Nanobody design against a Pseudoalteromonas rubra phage tail protein

Target, the phage tail protein (possibly a single domain of it): MKLKKLANLKNVRIEMPIDFELGGVAFKFTALVKLVTQADIDDINKNKTSDPEIVSQLLVGWTGFTDEGEDVPYSQGVKAEMLAFPGIANRLATACLQAQYAVQEKN

Starting nanobody, numbered sequentially along the chain: QVQLQESGGGLVQPGGSLRLSCAASGDISSFYFMGWYRQSPGKQRELVATIGSFGSTFHVYSVKGRFTISRENAKNAWYLQMNSLKPEDTGVYYCHAVIRYEPGSWGQGTQVTVSS

A model of the two together, with the target as the first chain:
């Protein structure tokens, strides 16, 4: 990496609001999405990466996630449980990819 | 491969409105999201708004409250309703679709000019 400041982008987490319902069950939280390069996105397409795998690569945290009033900390176990449902996996993969193209102008 | 065509651009006075359309040819049943971008003279192409395949929307701060991205239900078309237009909104507007397993697709652009 010839431009060393680019290494600091590895620490960037894009905040992406999640608010959807699947089968009457609501999922509302703020996703923390890893920033990646166009080459990484091209590899996702080239490798025909599945929705659960896209989420596994790009979703690296969340905040504000509750279950019956209790906070649900980010964990690989909870993430894996959600990704077992194709409808959830597709929505989260969409959000992770959409986040890559969301440009933050203020702050 | 999906092809996109923008329309609805034109010359309008400050404070005016335009509605841009993006029509897709081909199968978009597997798209992740669509976005509107714009390029002003001498500047790089910038995001304006996106809409996900499940209806989630994002608008950049400079257009929030003035522009609305939407999708026509059961159609291969997306829209950008632009209200309260300002001279700084002048540029070529492009639609962009990100589709499962494919490189993203871009339209050819439609010119929007806001001038008194």
């Amino acid at each position: 990496m010839k431009l060393k400041k680019l290494a600091n982008l590895k620490n960037v987490r894009i905040e992406m609001p999640i608010d959807f319902e699947l089968g009457g069950v609501a999922f509302k939280f703020t996703a923390l999405v890893k920033l990646v390069t166009q080459a990484d996105i091209d590899d996702i397409n080239k490798n025909k990466t599945s929705d659960p795998e896209i989420v596994s690569q790009l979703l690296v945290g969340w905040t504000g996630f509750t279950d019956e009033g209790e906070d649900v900390p980010y964990s690989q176990g909870v993430k894996a449980e959600m990704l077992a449902f194709p409808g959830i996996a597709n929505r989260l993969a969409t959000a992770c990819l959409q986040a890559q193209y969301a440009v933050q102008e203020k702050n | 491969q999906v092809q996109l065509q923008e329309s609805g651009g034109g010359l309008v006075q400050p404070g005016g409105s335009l509605r841009l359309s993006c029509a897709a040819s081909g199968d978009i049943s597997s798209f992740y999201f669509m976005g509107w971008y714009r390029q002003s003279p001498g500047k790089q192409r910038e995001l304006v708004a996106t809409i996900g395949s499940f209806g989630s929307t994002f608008h950049v701060y400079s257009v929030k409250g003035r522009f609305t991205i939407s999708r026509e239900n059961a159609k291969n078309a997306w829209y950008l309703q632009m209200n309260s237009l300002k001279p700084e909104d002048t540029g070529v507007y492009y639609c962009h679709a990100v589709i499962r397993y494919e490189p993203g697709s871009w339209g050819q652009g439609t010119q929007v000019t806001v001038s008194s």

All structures and binding outcomes here were computed, and none has been measured.

1. The first candidate carried p.Tyr101Ser in CDR3, where the binder's tyrosine had rested against target Lys48. With this change included, the binder was predicted to underperform the starting design, which remained the working design. No reliable pose emerged; serine was probably too short to reach the lysine.

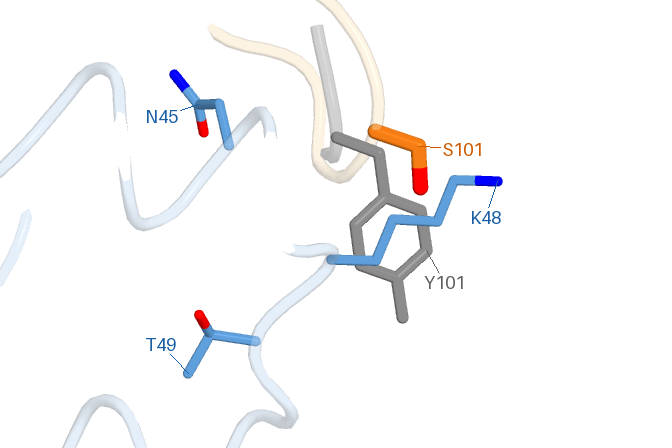
Binder p.Tyr101Ser, with the old side chain in gray, the new one in orange, and target Asn45, Lys48 and Thr49 in blue. Only one of the repeated predictions is pictured each time, with dashes for its possible hydrogen bonds; the discussion ignores those that don't recur across predictions.

2. In CDR2, p.Phe54Asn replaced a ring that lay against target Asn90 and Arg91. Predicted affinity fell, and Phe54 stayed. The complex could not be modelled with confidence, but a small amide would plausibly cover less of that helix.

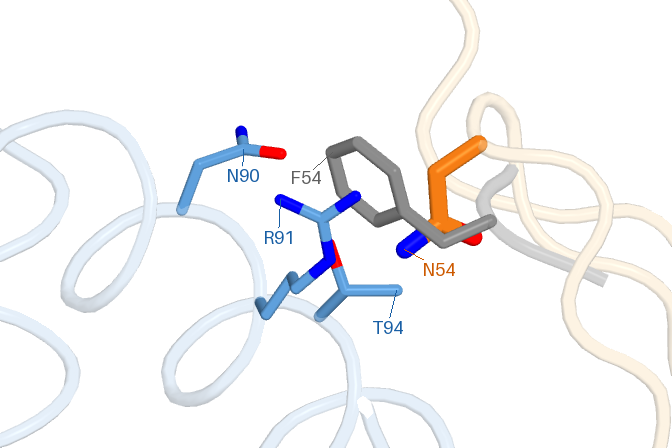
Binder p.Phe54Asn beside target Asn90, Arg91 and Thr94.

3. This candidate combined p.Tyr32Arg in CDR1 with p.Arg100Leu in CDR3. Tyr32 had hydrogen-bonded to target Asp51 and touched target Thr94 and Leu97, while Arg100 had formed a salt bridge with the same aspartate. According to the prediction, the variant bound worse than the working design, and it was dropped. Its pose was uncertain. Arginine at 32 may have been unable to replace the lost charge pair, though neither change was isolated.

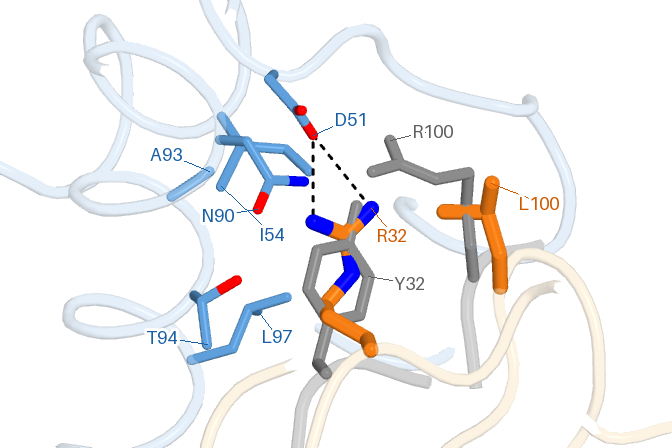
Binder p.Tyr32Arg and p.Arg100Leu near target Asp51, Thr94 and Leu97.

4. Next, p.Tyr32Ser removed the same tyrosine, and p.Thr50Tyr replaced a CDR2 threonine hydrogen-bonded to target Gln98. With both included, the binder was expected to fall far short of the working design, so neither was kept. There was no dependable pose to separate lost packing at 32 from possible crowding at 50.

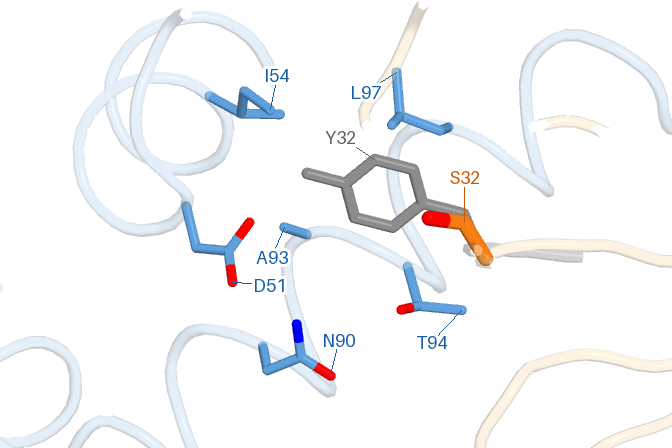
Binder p.Tyr32Ser, overlaid on the earlier pose, near target Asp51, Thr94 and Leu97.

5. The pair p.Tyr32Phe and p.Phe33Leu removed the hydroxyl that bonded to target Asp51 and the CDR1 ring that sat against target Leu97, Gln98 and Tyr101. Computed affinity fell sharply, and the pair was discarded. The binder could not be placed reliably, and either loss could have been responsible.

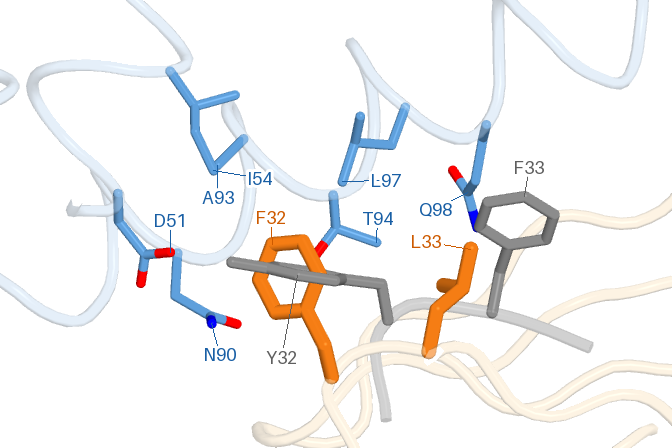
Binder p.Tyr32Phe and p.Phe33Leu with target Asp51, Thr94, Leu97 and Gln98.

6. In CDR3, p.Ile99Asn altered a residue that only grazed target Asn45. The prediction had this variant binding worse than the working design, which kept Ile99. No convincing pose was found, and so slight a contact did not explain the loss.

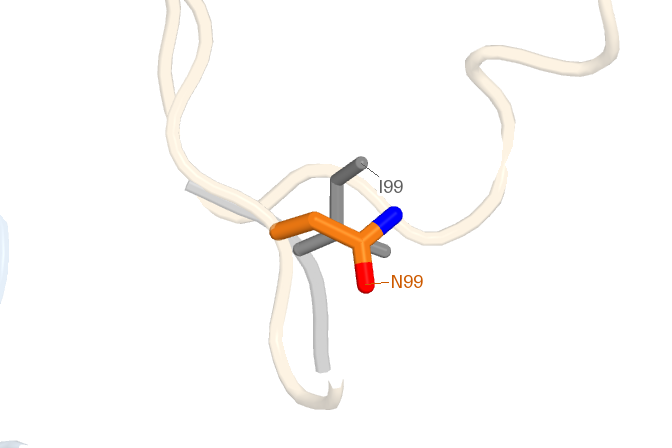
Binder p.Ile99Asn, with no target residue close enough to draw.

7. This candidate paired p.Tyr32Gln with p.Thr50Asn. Tyr32 had contacted target Asp51, Thr94 and Leu97, and Thr50 had bonded to target Gln98. With both included, the binder was predicted to outbind the working design, and took its place. Gln32 only brushed target Thr94 and Leu97, but Asn50 lay against Gln98 and hydrogen-bonded to its side chain and backbone. Binder Tyr101 gained contact with target Asn45 and Thr49, including a bond to the latter's backbone. Hydrogen bonds from binder Ser56 to target Gln98 and from binder Glu102 to target Asn45 were lost. The gains presumably outweighed the losses, but neither change could be credited alone.

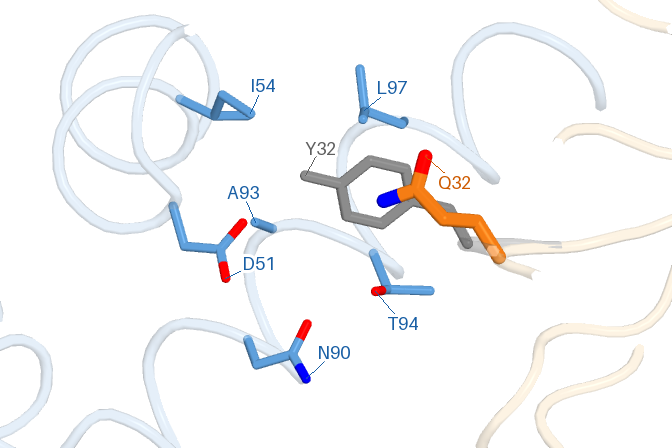
Binder p.Tyr32Gln near target Asp51, Thr94 and Leu97.

8. The change p.Phe33Tyr added a hydroxyl to the ring lying against target Leu97, Gln98 and Tyr101. Modelled affinity dropped steeply, and Phe33 was retained. Although no trustworthy pose resulted, the outcome suggested a snug site with little room for an extra polar group.

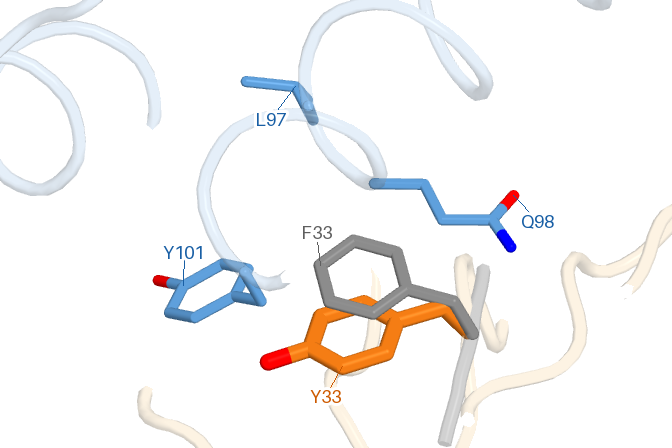
Binder p.Phe33Tyr beside target Leu97, Gln98 and Tyr101.

9. In CDR2, p.Phe58Ile replaced a ring that touched target Ala102. According to the prediction, the variant bound better, and it became the working design. Ile58 kept that contact and added Met16 and Pro17 on a target strand. The branched side chain probably fitted this nonpolar patch better than a flat ring.

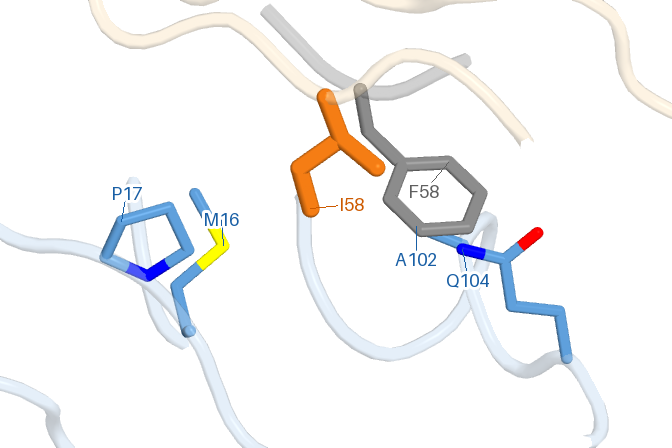
Binder p.Phe58Ile with target Met16, Pro17, Ala102 and Gln104.

10. Here p.Phe33Ile came with p.Asn50Thr, altering the ring against target Leu97, Gln98 and Tyr101 and the amide bonded twice to Gln98. Carrying both, the binder was expected to trail the working design by a wide margin, and it was set aside. Ile33 touched the same three residues, while Thr50 lost the bond to the Gln98 backbone. Among other shifts, the backbone of binder Gly52 lost its bond to Gln98. Isoleucine may have filled the site less well, though the missing bonds could also have mattered.

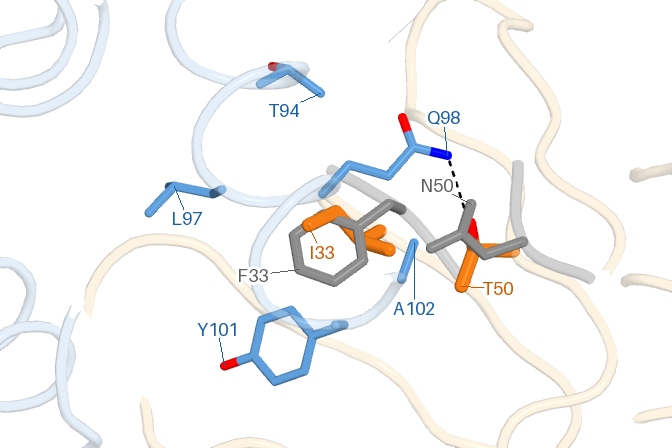
Binder p.Phe33Ile and p.Asn50Thr near target Leu97, Gln98 and Tyr101.

11. The change p.Asn50Thr was then paired with p.Gly52Phe in CDR2. Both old residues had hydrogen-bonded to target Gln98, the glycine through its backbone. Predicted affinity rose, and both changes entered the working design. Thr50 kept one bond to Gln98, and Phe52 spread across target Met16, Thr94, Ala95 and Gln98. Binder Tyr37 and Ser56 bonded to the target backbone at Tyr101 and Asp19, respectively, and binder Phe54 exchanged target Asn90 for Phe20. Binder Ser56 and Ile58 lost their contacts with target Gln98 and Ala102. The new ring likely filled space between strand and helix, although it was never tested alone.

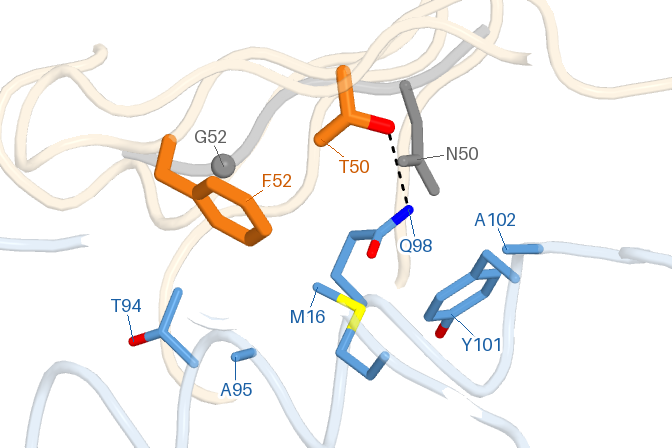
Binder p.Gly52Phe and p.Asn50Thr with target Met16, Thr94, Ala95 and Gln98.

12. In CDR3, p.Arg100Tyr replaced the arginine that formed the salt bridge with target Asp51. The prediction put this variant far below the working design, so Arg100 stayed. Tyr100 hydrogen-bonded to target Asn90 instead. Binder Gln32 and Phe33 gained contact with target Thr94, but binder Tyr101 lost contacts with target Asn45, Lys48 and Thr49. A neutral hydrogen bond apparently could not substitute for the charge pair, which may also have steadied the loop.

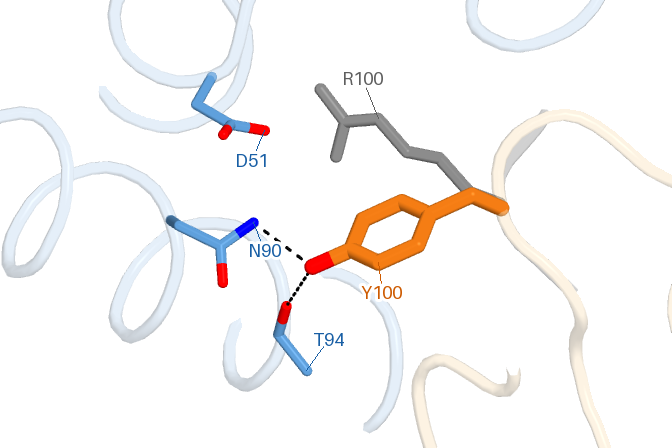
Binder p.Arg100Tyr beside target Asp51, Asn90 and Thr94.

13. This candidate carried p.Gln32Leu and p.His96Tyr. Gln32 had skimmed target Thr94 and Leu97, and His96 in CDR3 had leaned on target Tyr101. With the pair included, the binder was predicted to underperform the working design badly, and neither was adopted. Both new residues kept the same partners, so the contacts did not explain the result.

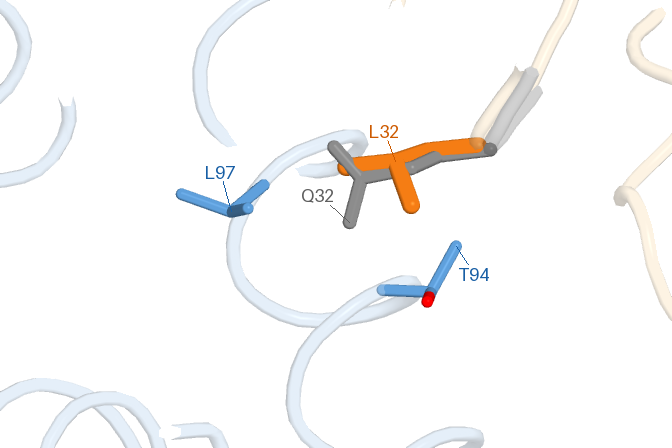
Binder p.Gln32Leu near target Thr94 and Leu97.

14. Two CDR3 changes came together, p.Val98Gly and p.Tyr101Phe. Val98 had touched target Tyr101, while the binder's own Tyr101 had lain against target Asn45, Lys48 and Thr49, bonding to the backbone of the last two. Computed affinity fell a long way, and the working design stood. No reliable pose was obtained. Losing the hydroxyl, losing the valine's packing or loosening the loop with glycine could each have contributed.

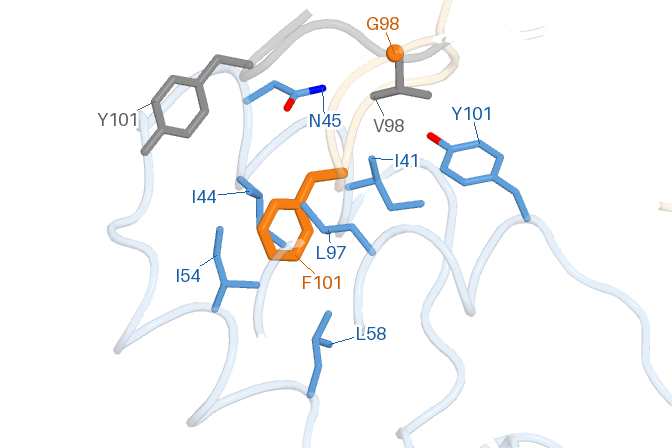
Binder p.Tyr101Phe and p.Val98Gly, overlaid on the earlier pose, near target Ile44, Asn45, Leu97 and Tyr101.

15. The change p.Phe54Asn recurred, with the ring now resting on target Phe20, Arg91 and Thr94. According to the prediction, the variant bound far worse than the working design, and it was dropped. Its pose was again uncertain, but losses in two backgrounds suggested that this site favored a large nonpolar side chain.

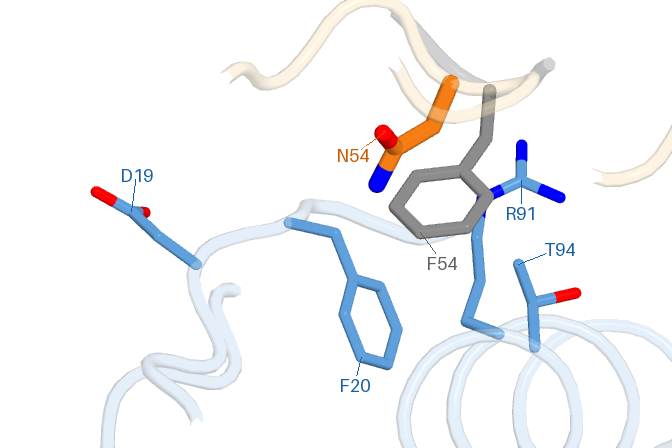
Binder p.Phe54Asn with target Asp19, Phe20, Arg91 and Thr94.

16. In CDR1, p.Phe33Met put a flexible chain in place of the ring against target Leu97, Gln98 and Tyr101. With it included, the binder was expected to lag far behind the working design, and Phe33 remained. The variant could not be placed confidently. Hydrophobicity alone seemed insufficient here without the flat, rigid shape of phenylalanine.

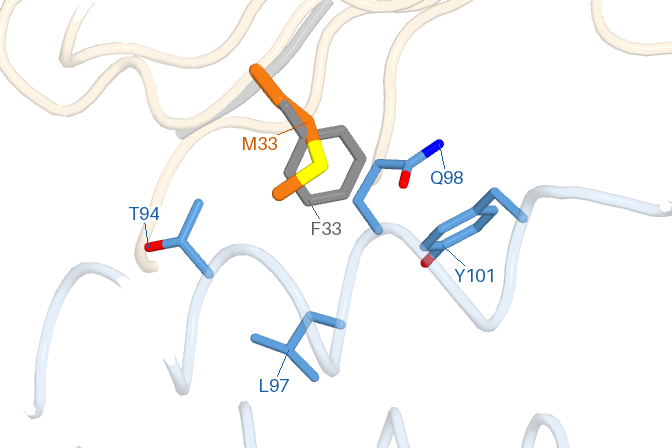
Binder p.Phe33Met, overlaid on the earlier pose, near target Thr94, Leu97, Gln98 and Tyr101.

The best design overall was candidate 11, which had a confidently modelled interface and was predicted to bind far better than the start. It carried p.Tyr32Gln, p.Gly52Phe and p.Phe58Ile, with position 50 back at threonine.

Final sequence: QVQLQESGGGLVQPGGSLRLSCAASGDISSFQFMGWYRQSPGKQRELVATIFSFGSTIHVYSVKGRFTISRENAKNAWYLQMNSLKPEDTGVYYCHAVIRYEPGSWGQGTQVTVSS

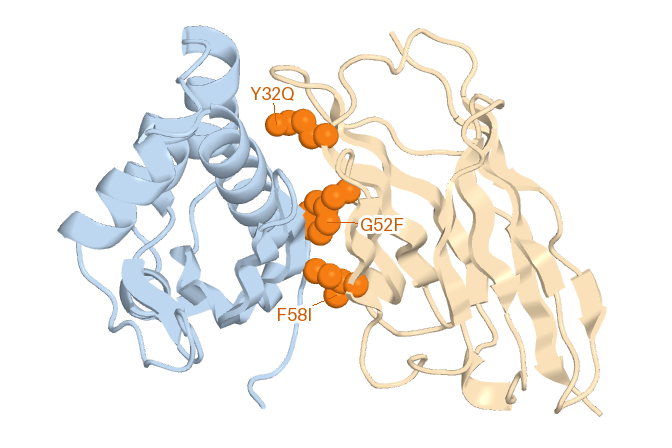
The final complex, with the target in pale blue, the binder in pale orange and the side chains that differ from the start as orange spheres.

The predictions favored a binder that covered the target helix from Arg91 to Tyr101, and the neighboring strand, with nonpolar side chains: phenylalanine at binder positions 33, 52 and 54, and isoleucine at 58. Binder His96 and Val98 flanked target Tyr101, and framework Leu47 met target Ala102. Polar anchors completed the interface. These were a positive charge at binder position 100 for target Asp51, a tyrosine at 101 for the target backbone at Lys48 and Thr49, and a small hydrogen-bonding residue at 50, threonine or asparagine, for target Gln98. Binder Tyr37 and Ser56 added bonds to the target backbone.

Single changes argued against replacing binder Phe33, even with tyrosine or methionine, against small polar residues at 54, 99 and 101, and against giving up the Arg100 salt bridge. Tyrosine at 50 or 96 and glycine at 98 appeared only in pairs with much weaker predicted binding, so the case against each was less certain.